# Editing a nanobody against a bacterial transcriptional regulator

The site on this target, a transcriptional regulator from candidate-phyla bacteria (possibly a single domain of it), poses a mixed chemical problem. Its helices and loops place acidic and basic side chains beside nonpolar ones, so a binder must cover greasy surface without burying unpaired charges. The binder is a 119-residue nanobody. All structures, and all judgments of whether an edit strengthens, weakens or preserves binding, come from computation rather than measurement.

Target sequence: MSEFNEFIDLTYSIKDRALLEDFLIGITTPKERLELVQRIKIMKRLIAGDPQQQIASDLGVGIATITRGSKELSQGRFKVLKELA

Starting nanobody: QVQLVESGGGLVQAGGSLRLSCGASGTGFTILYMGWYRQASGKQRELVASILGIRLIDYADSVKGRFTISRDNAKNTVYLQMNSLKPEDTAVYYCKALVKIGSEWTNYWGQGTQVTVSS

A model of the two together, with the target as the first chain:
């Protein structure tokens, strides 16, 4: 089993918001947190059906990053973003 | 079907404020995403502000701290409060909604409302 499963299990077990925030800040760098936020912004735009070139221009990111996100979405990932809506 | 109607545009002096509204008419649907886009003359349309659901809000960097998006779920209406307006904010503002009807998702666009900011 991948060690990534341990990360998933630990994260899932944290049900208190303050403890989850402390954990995630503790294991990431400021740069990594910005990248995570940016990836979520990209996914929200893709869910909204915005053209990829417009997303890239608006967010100042390379088209390859957008294309990767579109592929993940087409494979059924990120259902949670629609469900949280 | 679903129709989006924007209102609240107009002419305003720099430093002023406007509040845009976008109402969705019809029944039997859920709105999953609403966003404000703008297109200045000779430029490509850009996202200004969006809300996915009721909590996941994004802003273009150029409007952060000046514009606020909000949603009234009971009225199926989204608002864009625009403060500290600049001539660069001059554009046609469009509302877009991603709507779920049954199991189908469809995007709807409003016709747009002109915002003109004079110096």
């Amino acid at each position: 089993m991948s060690e990534f499963n341990e990360f998933i299990d630990l994260t899932y077990s944290i049900k208190d918001r303050a403890l989850l925030e402390d954990f995630l800040i503790g294991i990431t760098t400021p740069k990594e947190r910005l990248e995570l936020v940016q990836r979520i912004k990209i996914m929200k735009r893709l869910i909204a059906g915005d053209p990829q070139q417009q997303i890239a221009s608006d967010l100042g990111v390379g088209i390859a990053t957008i294309t990767r996100g579109s592929k993940e979405l087409s494979q059924g990932r990120f259902k949670v973003l629609k469900e949280l809506a | 079907q679903v129709q989006l109607v924007e209102s609240g545009g107009g002419l305003v002096q720099a430093g002023g404020s406007l509040r845009l509204s976008c109402g969705a008419s019809g029944t039997g649907f859920t709105i999953l995403y609403m966003g404000w886009y703008r297109q200045a003359s000779g430029k490509q349309r850009e996202l200004v502000a969006s809300i996915l659901g009721i909590r996941l809000i994004d802003y273009a960097d150029s409007v952060k701290g000046r514009f606020t998006i909000s949603r009234d779920n009971a009225k199926n209406t989204v608002y864009l409060q625009m403060n500290s307006l600049k001539p660069e904010d001059t554009a046609v503002y469009y509302c877009k909604a991603l709507v779920k009807i049954g199991s189908e998702w469809t995007n709807y666009w409003g016709q747009g409302t002109q915002v003109t900011v004079s110096s």

Numbering is sequential along each chain and follows no antibody scheme. Edits always refer to the binder, and each round is built on and compared with the best design so far.

## Round 1: K96N + L98S

In the binder's CDR3, Lys96 forms a salt bridge with target Asp50 and a hydrogen bond to the target's Ala48 backbone, while Leu98 rests against target Ile47. Bearing both substitutions, the binder is predicted to bind far less strongly. No reliable complex emerges. The shorter, neutral polar side chains probably give up both the charge pair and the nonpolar contact.

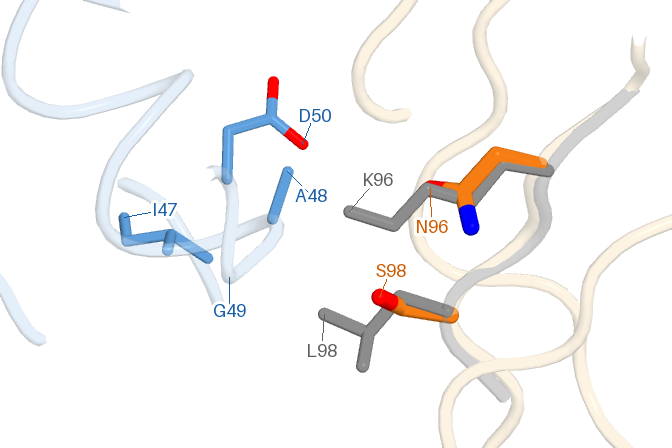
K96N + L98S overlaid on the earlier pose near target Ile47, Ala48 and Asp50, with old side chains gray, new ones orange and target residues blue. Here and below, any dashes link polar atoms that lie close in one sampled model; only those that persist from model to model count as bonds in the text.

## Round 2: Y33Q + I57F

Binder Tyr33, in CDR1, covers target Ala48, and Ile57, in CDR2, grazes target Lys44. Once these edits are introduced, predicted binding weakens. Gln33 still meets Ala48, Phe57 makes a backbone hydrogen bond with Lys44, and binder Leu56 reaches target Leu84. However, the salt bridges from binder Asp58 to target Lys44 and binder Lys96 to target Asp50 disappear, which may outweigh those gains.

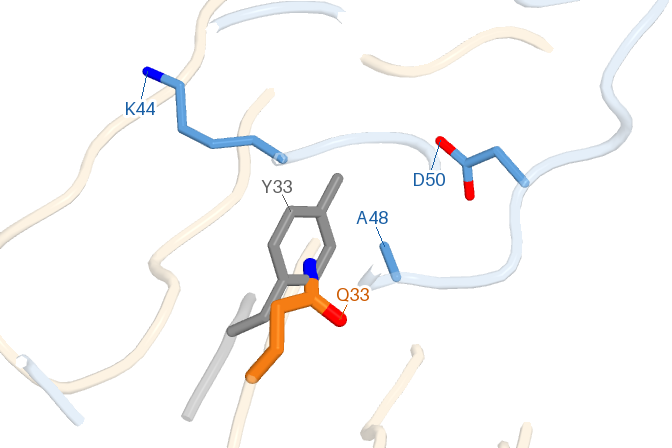
Y33Q beside target Lys44, Ala48 and Asp50.

## Round 3: Y33I + I57W

The same binder residues, Tyr33 on target Ala48 and Ile57 near target Lys44, are replaced differently. The result is probably a worse binder. Ile33 contacts target Ile47 as well as Ala48, Trp57 makes a backbone hydrogen bond with Lys44, and binder Leu52 gains target Leu84. These added contacts do not explain the decline.

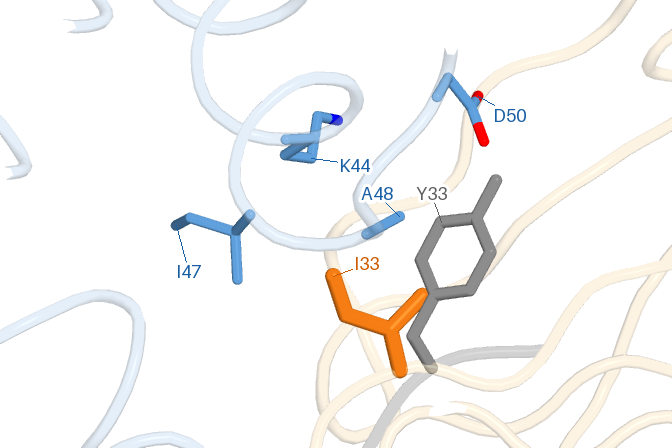
Y33I beside target Lys44, Ile47, Ala48 and Asp50.

## Round 4: G53L + D58Q

In CDR2, Gly53 lightly brushes target Ala85, and Asp58 pairs with target Lys44. As far as predicted binding goes, the combination is highly detrimental. The variant cannot be placed with confidence. Glutamine lacks the charge for a salt bridge, and leucine may strain a loop that previously held glycine.

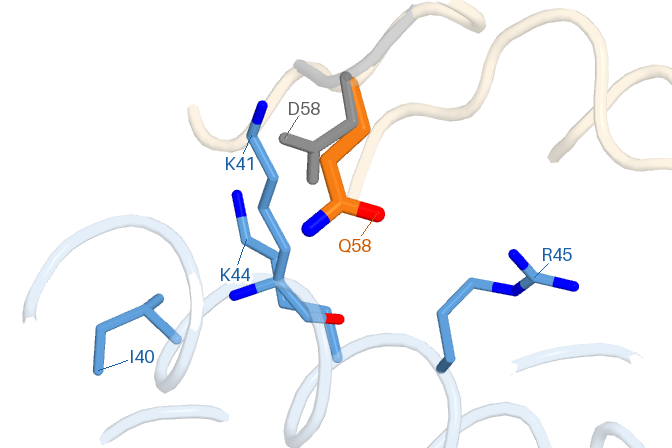
D58Q overlaid on the earlier pose near target Lys41, Lys44 and Arg45.

## Round 5: D58Q + N107V

Binder Asp58, the partner of target Lys44, changes along with CDR3 Asn107, which hydrogen-bonds to the target's Ala48 backbone. The change is predicted to hurt binding severely. The binding geometry is uncertain, plausibly because two polar links go at once: valine's side chain cannot form hydrogen bonds.

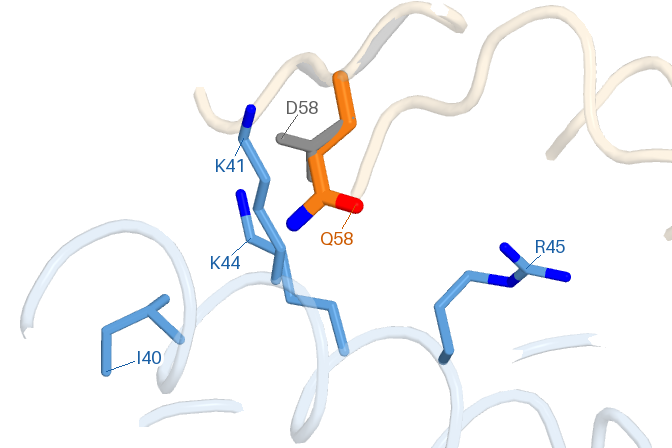
D58Q overlaid on the earlier pose beside target Ile40, Lys41, Lys44 and Arg45.

## Round 6: Y33I + L56N

Binder Tyr33 lies over target Ala48, while CDR2 Leu56 skims target Lys44 and Leu81. With these substitutions, the binder is expected to bind less strongly. Its placement is too uncertain to assign contacts. Y33I has now appeared in two weaker variants, though neither isolates it.

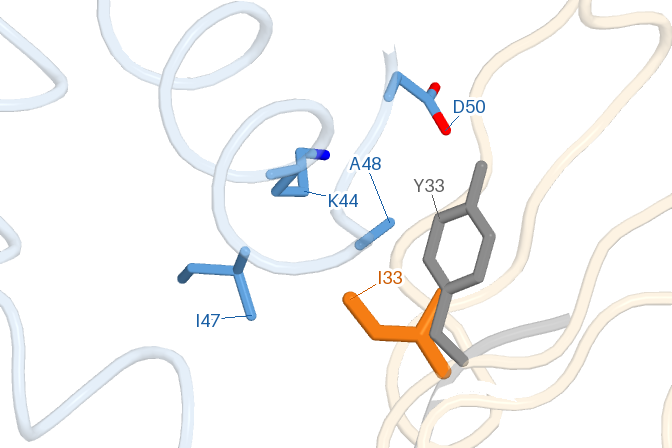
Y33I near target Lys44, Ile47, Ala48 and Asp50.

## Round 7: Y33F + D58T

These edits remove the hydroxyl from binder Tyr33, over target Ala48, and the charge from binder Asp58, opposite target Lys44. Once they are introduced, the nanobody becomes a much weaker binder in the model. No dependable arrangement is found. Phenylalanine keeps the ring, so the lost charge is the likelier cause.

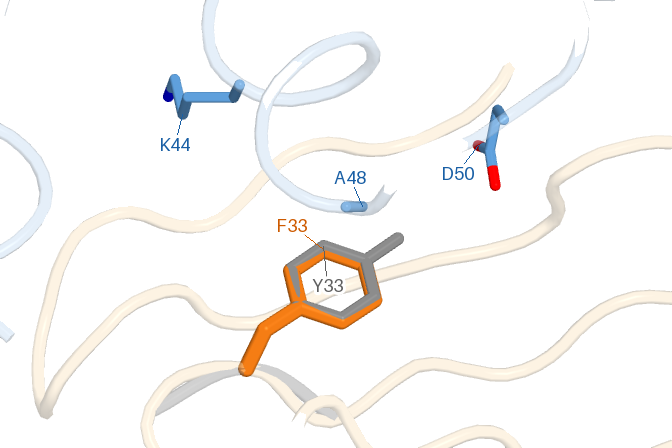
Y33F overlaid on the earlier pose near target Lys44, Ala48 and Asp50.

## Round 8: Y33T + L52D

Binder Tyr33 contacts target Ala48, and CDR2 Leu52 sits against target Lys44 and Leu81. The variant is probably a far worse binder, and its orientation is unresolved. Although aspartate might pair with a lysine, it would also put charge against Leu81, while threonine offers less surface than tyrosine.

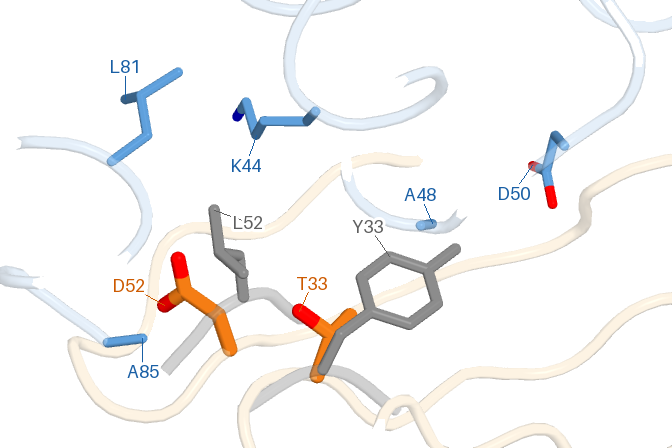
L52D + Y33T overlaid on the earlier pose near target Lys44, Ala48 and Leu81.

## Round 9: L52F + I101A

Binder Leu52 touches target Lys44 and Leu81, whereas CDR3 Ile101 has no persistent target contact. For predicted binding, the pair is beneficial, and it is carried forward.

Phe52 keeps the leucine's partners and adds target Ile47 and Leu84. Nearby, binder Leu32 gains target Leu84, binder Leu56 settles against target Lys44, and binder Asp58 meets target Lys41. The larger ring appears to fill a nonpolar patch bordered by the hydrocarbon stem of Lys44. Ala101 makes no lasting contact, so Phe52 is the likelier contributor, though it is not tested alone.

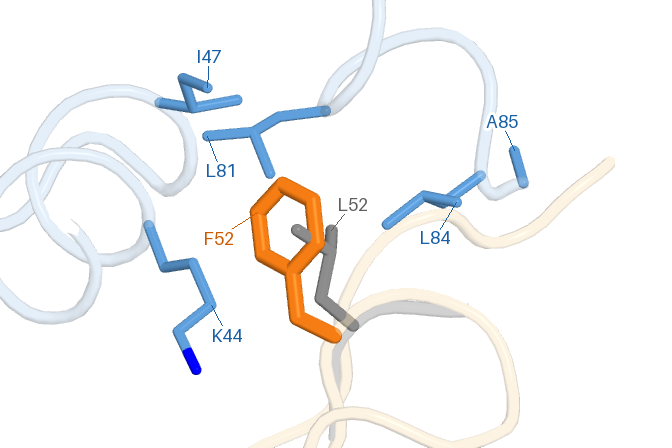
L52F among target Lys44, Ile47, Leu81 and Leu84.

## Round 10: I31Y + F52Y

CDR1 Ile31 grazes target Ala85, and binder Phe52 lies against target Lys44, Ile47, Leu81 and Leu84. The change is computed to hurt binding. Tyr52 retains those contacts and hydrogen-bonds to the Leu81 backbone, Tyr31 still only grazes Ala85, and binder Thr30 now rests on Ala85. The contacts offer no clear explanation, although burying a hydroxyl may cost more than its hydrogen bond repays.

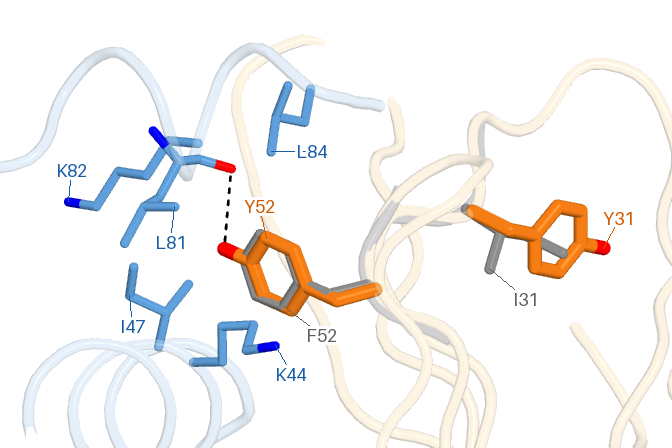
F52Y + I31Y with target Lys44, Ile47, Leu81 and Leu84.

## Round 11: G53W + D58N

Binder Gly53 now brushes target Leu84, and binder Asp58 contacts target Lys41 while pairing with Lys44. Bearing both substitutions, the binder is predicted to bind much less strongly. No settled complex appears. Asparagine preserves aspartate's size but not its charge, and tryptophan may crowd the loop.

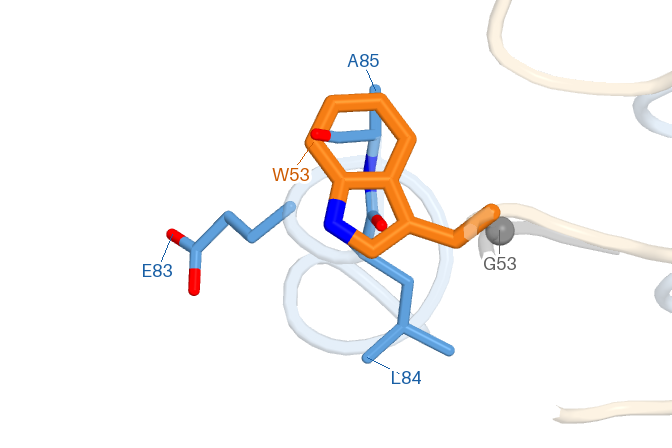
G53W overlaid on the earlier pose near target Glu83, Leu84 and Ala85.

## Round 12: Y33F + D58Q

Binder Tyr33 covers target Ala48, and binder Asp58 engages target Lys41 and Lys44. Once both are replaced, expected binding falls sharply. The model cannot position the variant reliably. The result echoes round 7 and suggests that Phe52 cannot compensate for this kind of pair.

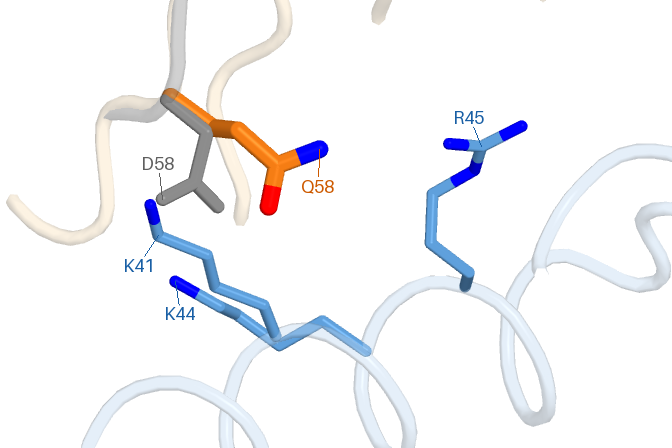
D58Q overlaid on the earlier pose next to target Lys41, Lys44 and Arg45.

## Round 13: D58Y + K96R

Both salt-bridging binder residues change: Asp58, paired with target Lys44, and Lys96, paired with target Asp50 and bonded to the Ala48 backbone. This is probably a much worse binder, with no trustworthy binding geometry. Arginine keeps the positive charge but may fit differently. The simultaneous loss of Asp58 leaves that question open.

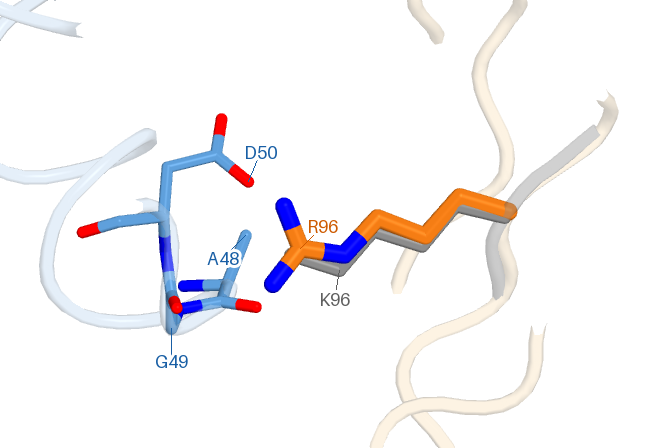
K96R overlaid on the earlier pose near target Ala48, Gly49 and Asp50.

## Round 14: W105V + N107W

In CDR3, Trp105 skims target Lys82 and Ala85, and Asn107 bonds to the target's Ala48 backbone. As far as modelled binding goes, the edits are strongly detrimental. The complex is poorly defined. A bulky indole probably cannot reproduce asparagine's hydrogen bond, and valine has less reach at position 105.

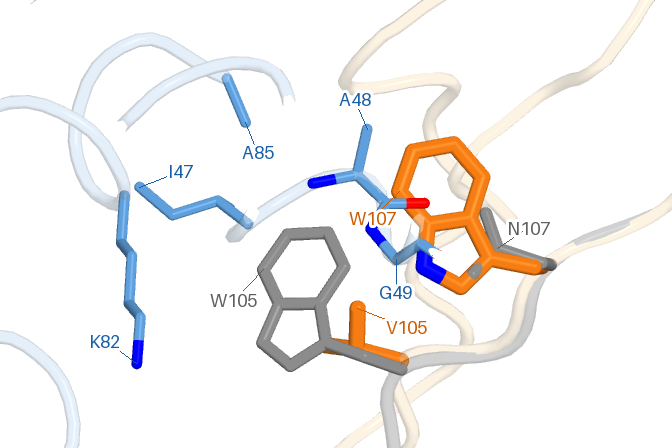
N107W + W105V overlaid on the earlier pose near target Ala48, Lys82 and Ala85.

## Round 15: S103G + E104R

Neither Ser103 nor Glu104, both in CDR3, has a lasting contact with the target. The change is predicted to be about neutral for binding and is not carried forward. The replacements also stay clear of the target, which probably explains why even a charge reversal is tolerated.

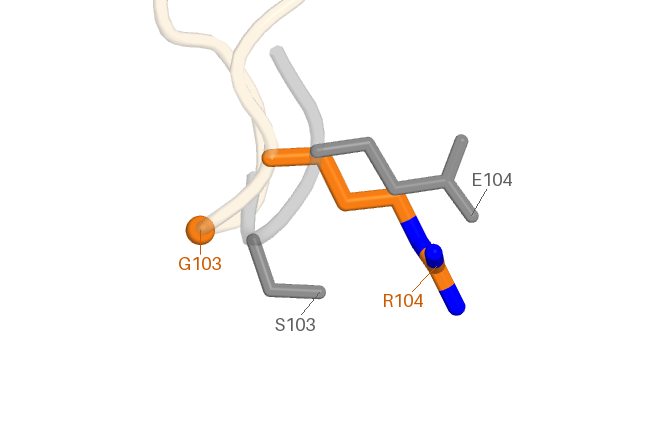
S103G + E104R, with no target residue close enough to show.

## Round 16: I54K + R55D

In CDR2, Ile54 just brushes target Leu84, and Arg55 has no persistent partner on the target. Bearing these substitutions, the binder is predicted to bind more strongly, and both are carried forward. Neither Lys54 nor Asp55 holds a target contact, so direct interactions do not explain the gain. An effect on loop shape or overall charge is possible.

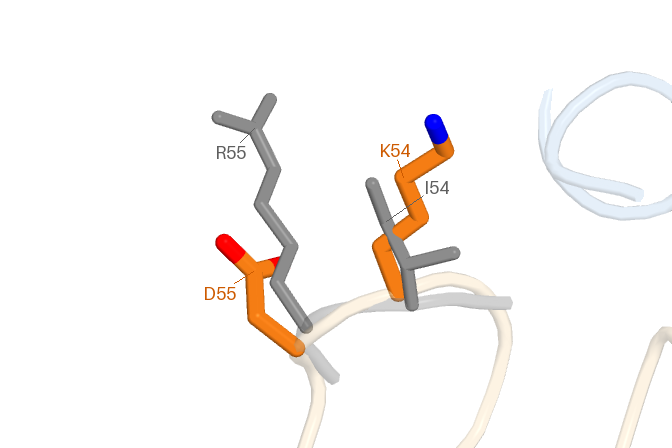
I54K + R55D, with no target residue near enough to draw.

## Round 17: L32V + Y33R

In CDR1, Leu32 rests against target Leu84 and Ala85, and Tyr33 against target Ala48. Once the edits are introduced, the nanobody becomes a far weaker binder by prediction. Its position is uncertain. Valine may fall short of Leu84, while arginine brings positive charge close to target Lys44.

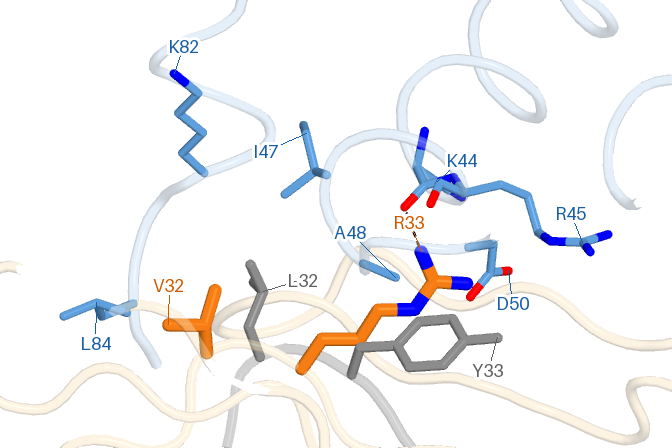
Y33R + L32V near target Lys44, Ala48, Asp50 and Leu84.

## Round 18: T30W + K96F

CDR1 Thr30 grazes target Ala85, while binder Lys96 links to target Asp50 and the Ala48 backbone. The variant is probably a far worse binder, and no credible complex results. Phenylalanine can make neither of lysine's polar links, a likely cause, though the added bulk of Trp30 may contribute.

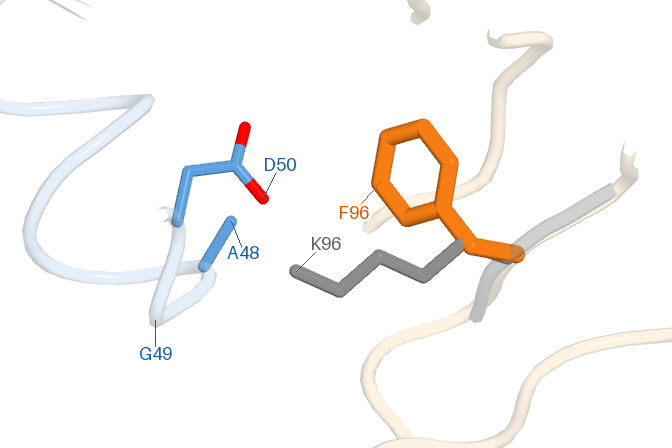
K96F overlaid on the earlier pose near target Ala48, Gly49 and Asp50.

## Round 19: L32N + D58N

Binder Leu32 contacts target Leu84 and Ala85, and binder Asp58 engages target Lys41 and Lys44. For predicted binding, the pair is very detrimental. The variant finds no well-supported placement, plausibly because it weakens a nonpolar contact and removes a salt bridge together.

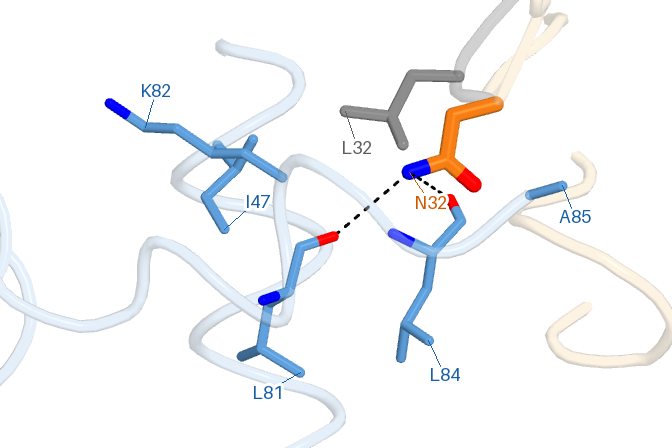
L32N near target Ile47, Leu81, Leu84 and Ala85.

## The resulting design

The best design overall comes from round 16 and carries L52F + I54K + R55D + I101A. It is predicted to bind far better than the starting nanobody, with moderate confidence in the modelled interface.

Final sequence: QVQLVESGGGLVQAGGSLRLSCGASGTGFTILYMGWYRQASGKQRELVASIFGKDLIDYADSVKGRFTISRDNAKNTVYLQMNSLKPEDTAVYYCKALVKAGSEWTNYWGQGTQVTVSS

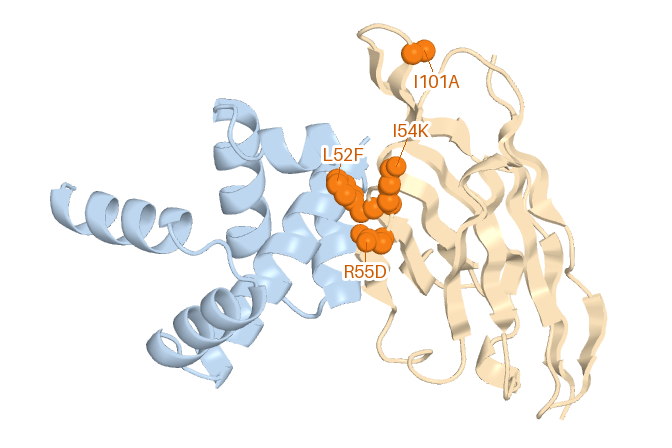
The whole final complex, with the target pale blue, the binder pale orange and side chains that differ from the start as orange spheres.

## What the target wants from a binder

The predictions favor nonpolar coverage flanked by matched charges, though every edit is tested in a pair and individual roles remain inferences. Binder Phe52 covers target Lys44, Ile47, Leu81 and Leu84, and variants with aspartate or tyrosine there fare worse. Binder Leu32 and Leu98 extend the coverage over target Leu84 and Ile47, respectively. Tyr33 is best kept over target Ala48, since every variant replacing it declines.

The favored polar anchors are binder Asp58 opposite target Lys44, binder Lys96 opposite target Asp50, and hydrogen bonds from Lys96 and Asn107 to the target's Ala48 backbone. Every variant replacing any of these three binder residues is predicted to bind far worse. Framework Tyr37 and Leu47, never edited, add contacts with target Asp50 and Arg45, respectively.

The predictions argue against neutralizing the anchors, shrinking the nonpolar side chains that cover the target, or adding bulk at binder Gly53. They leave more freedom at binder positions 54, 55, 101, 103 and 104, which make little or no contact and accept the substitutions tried.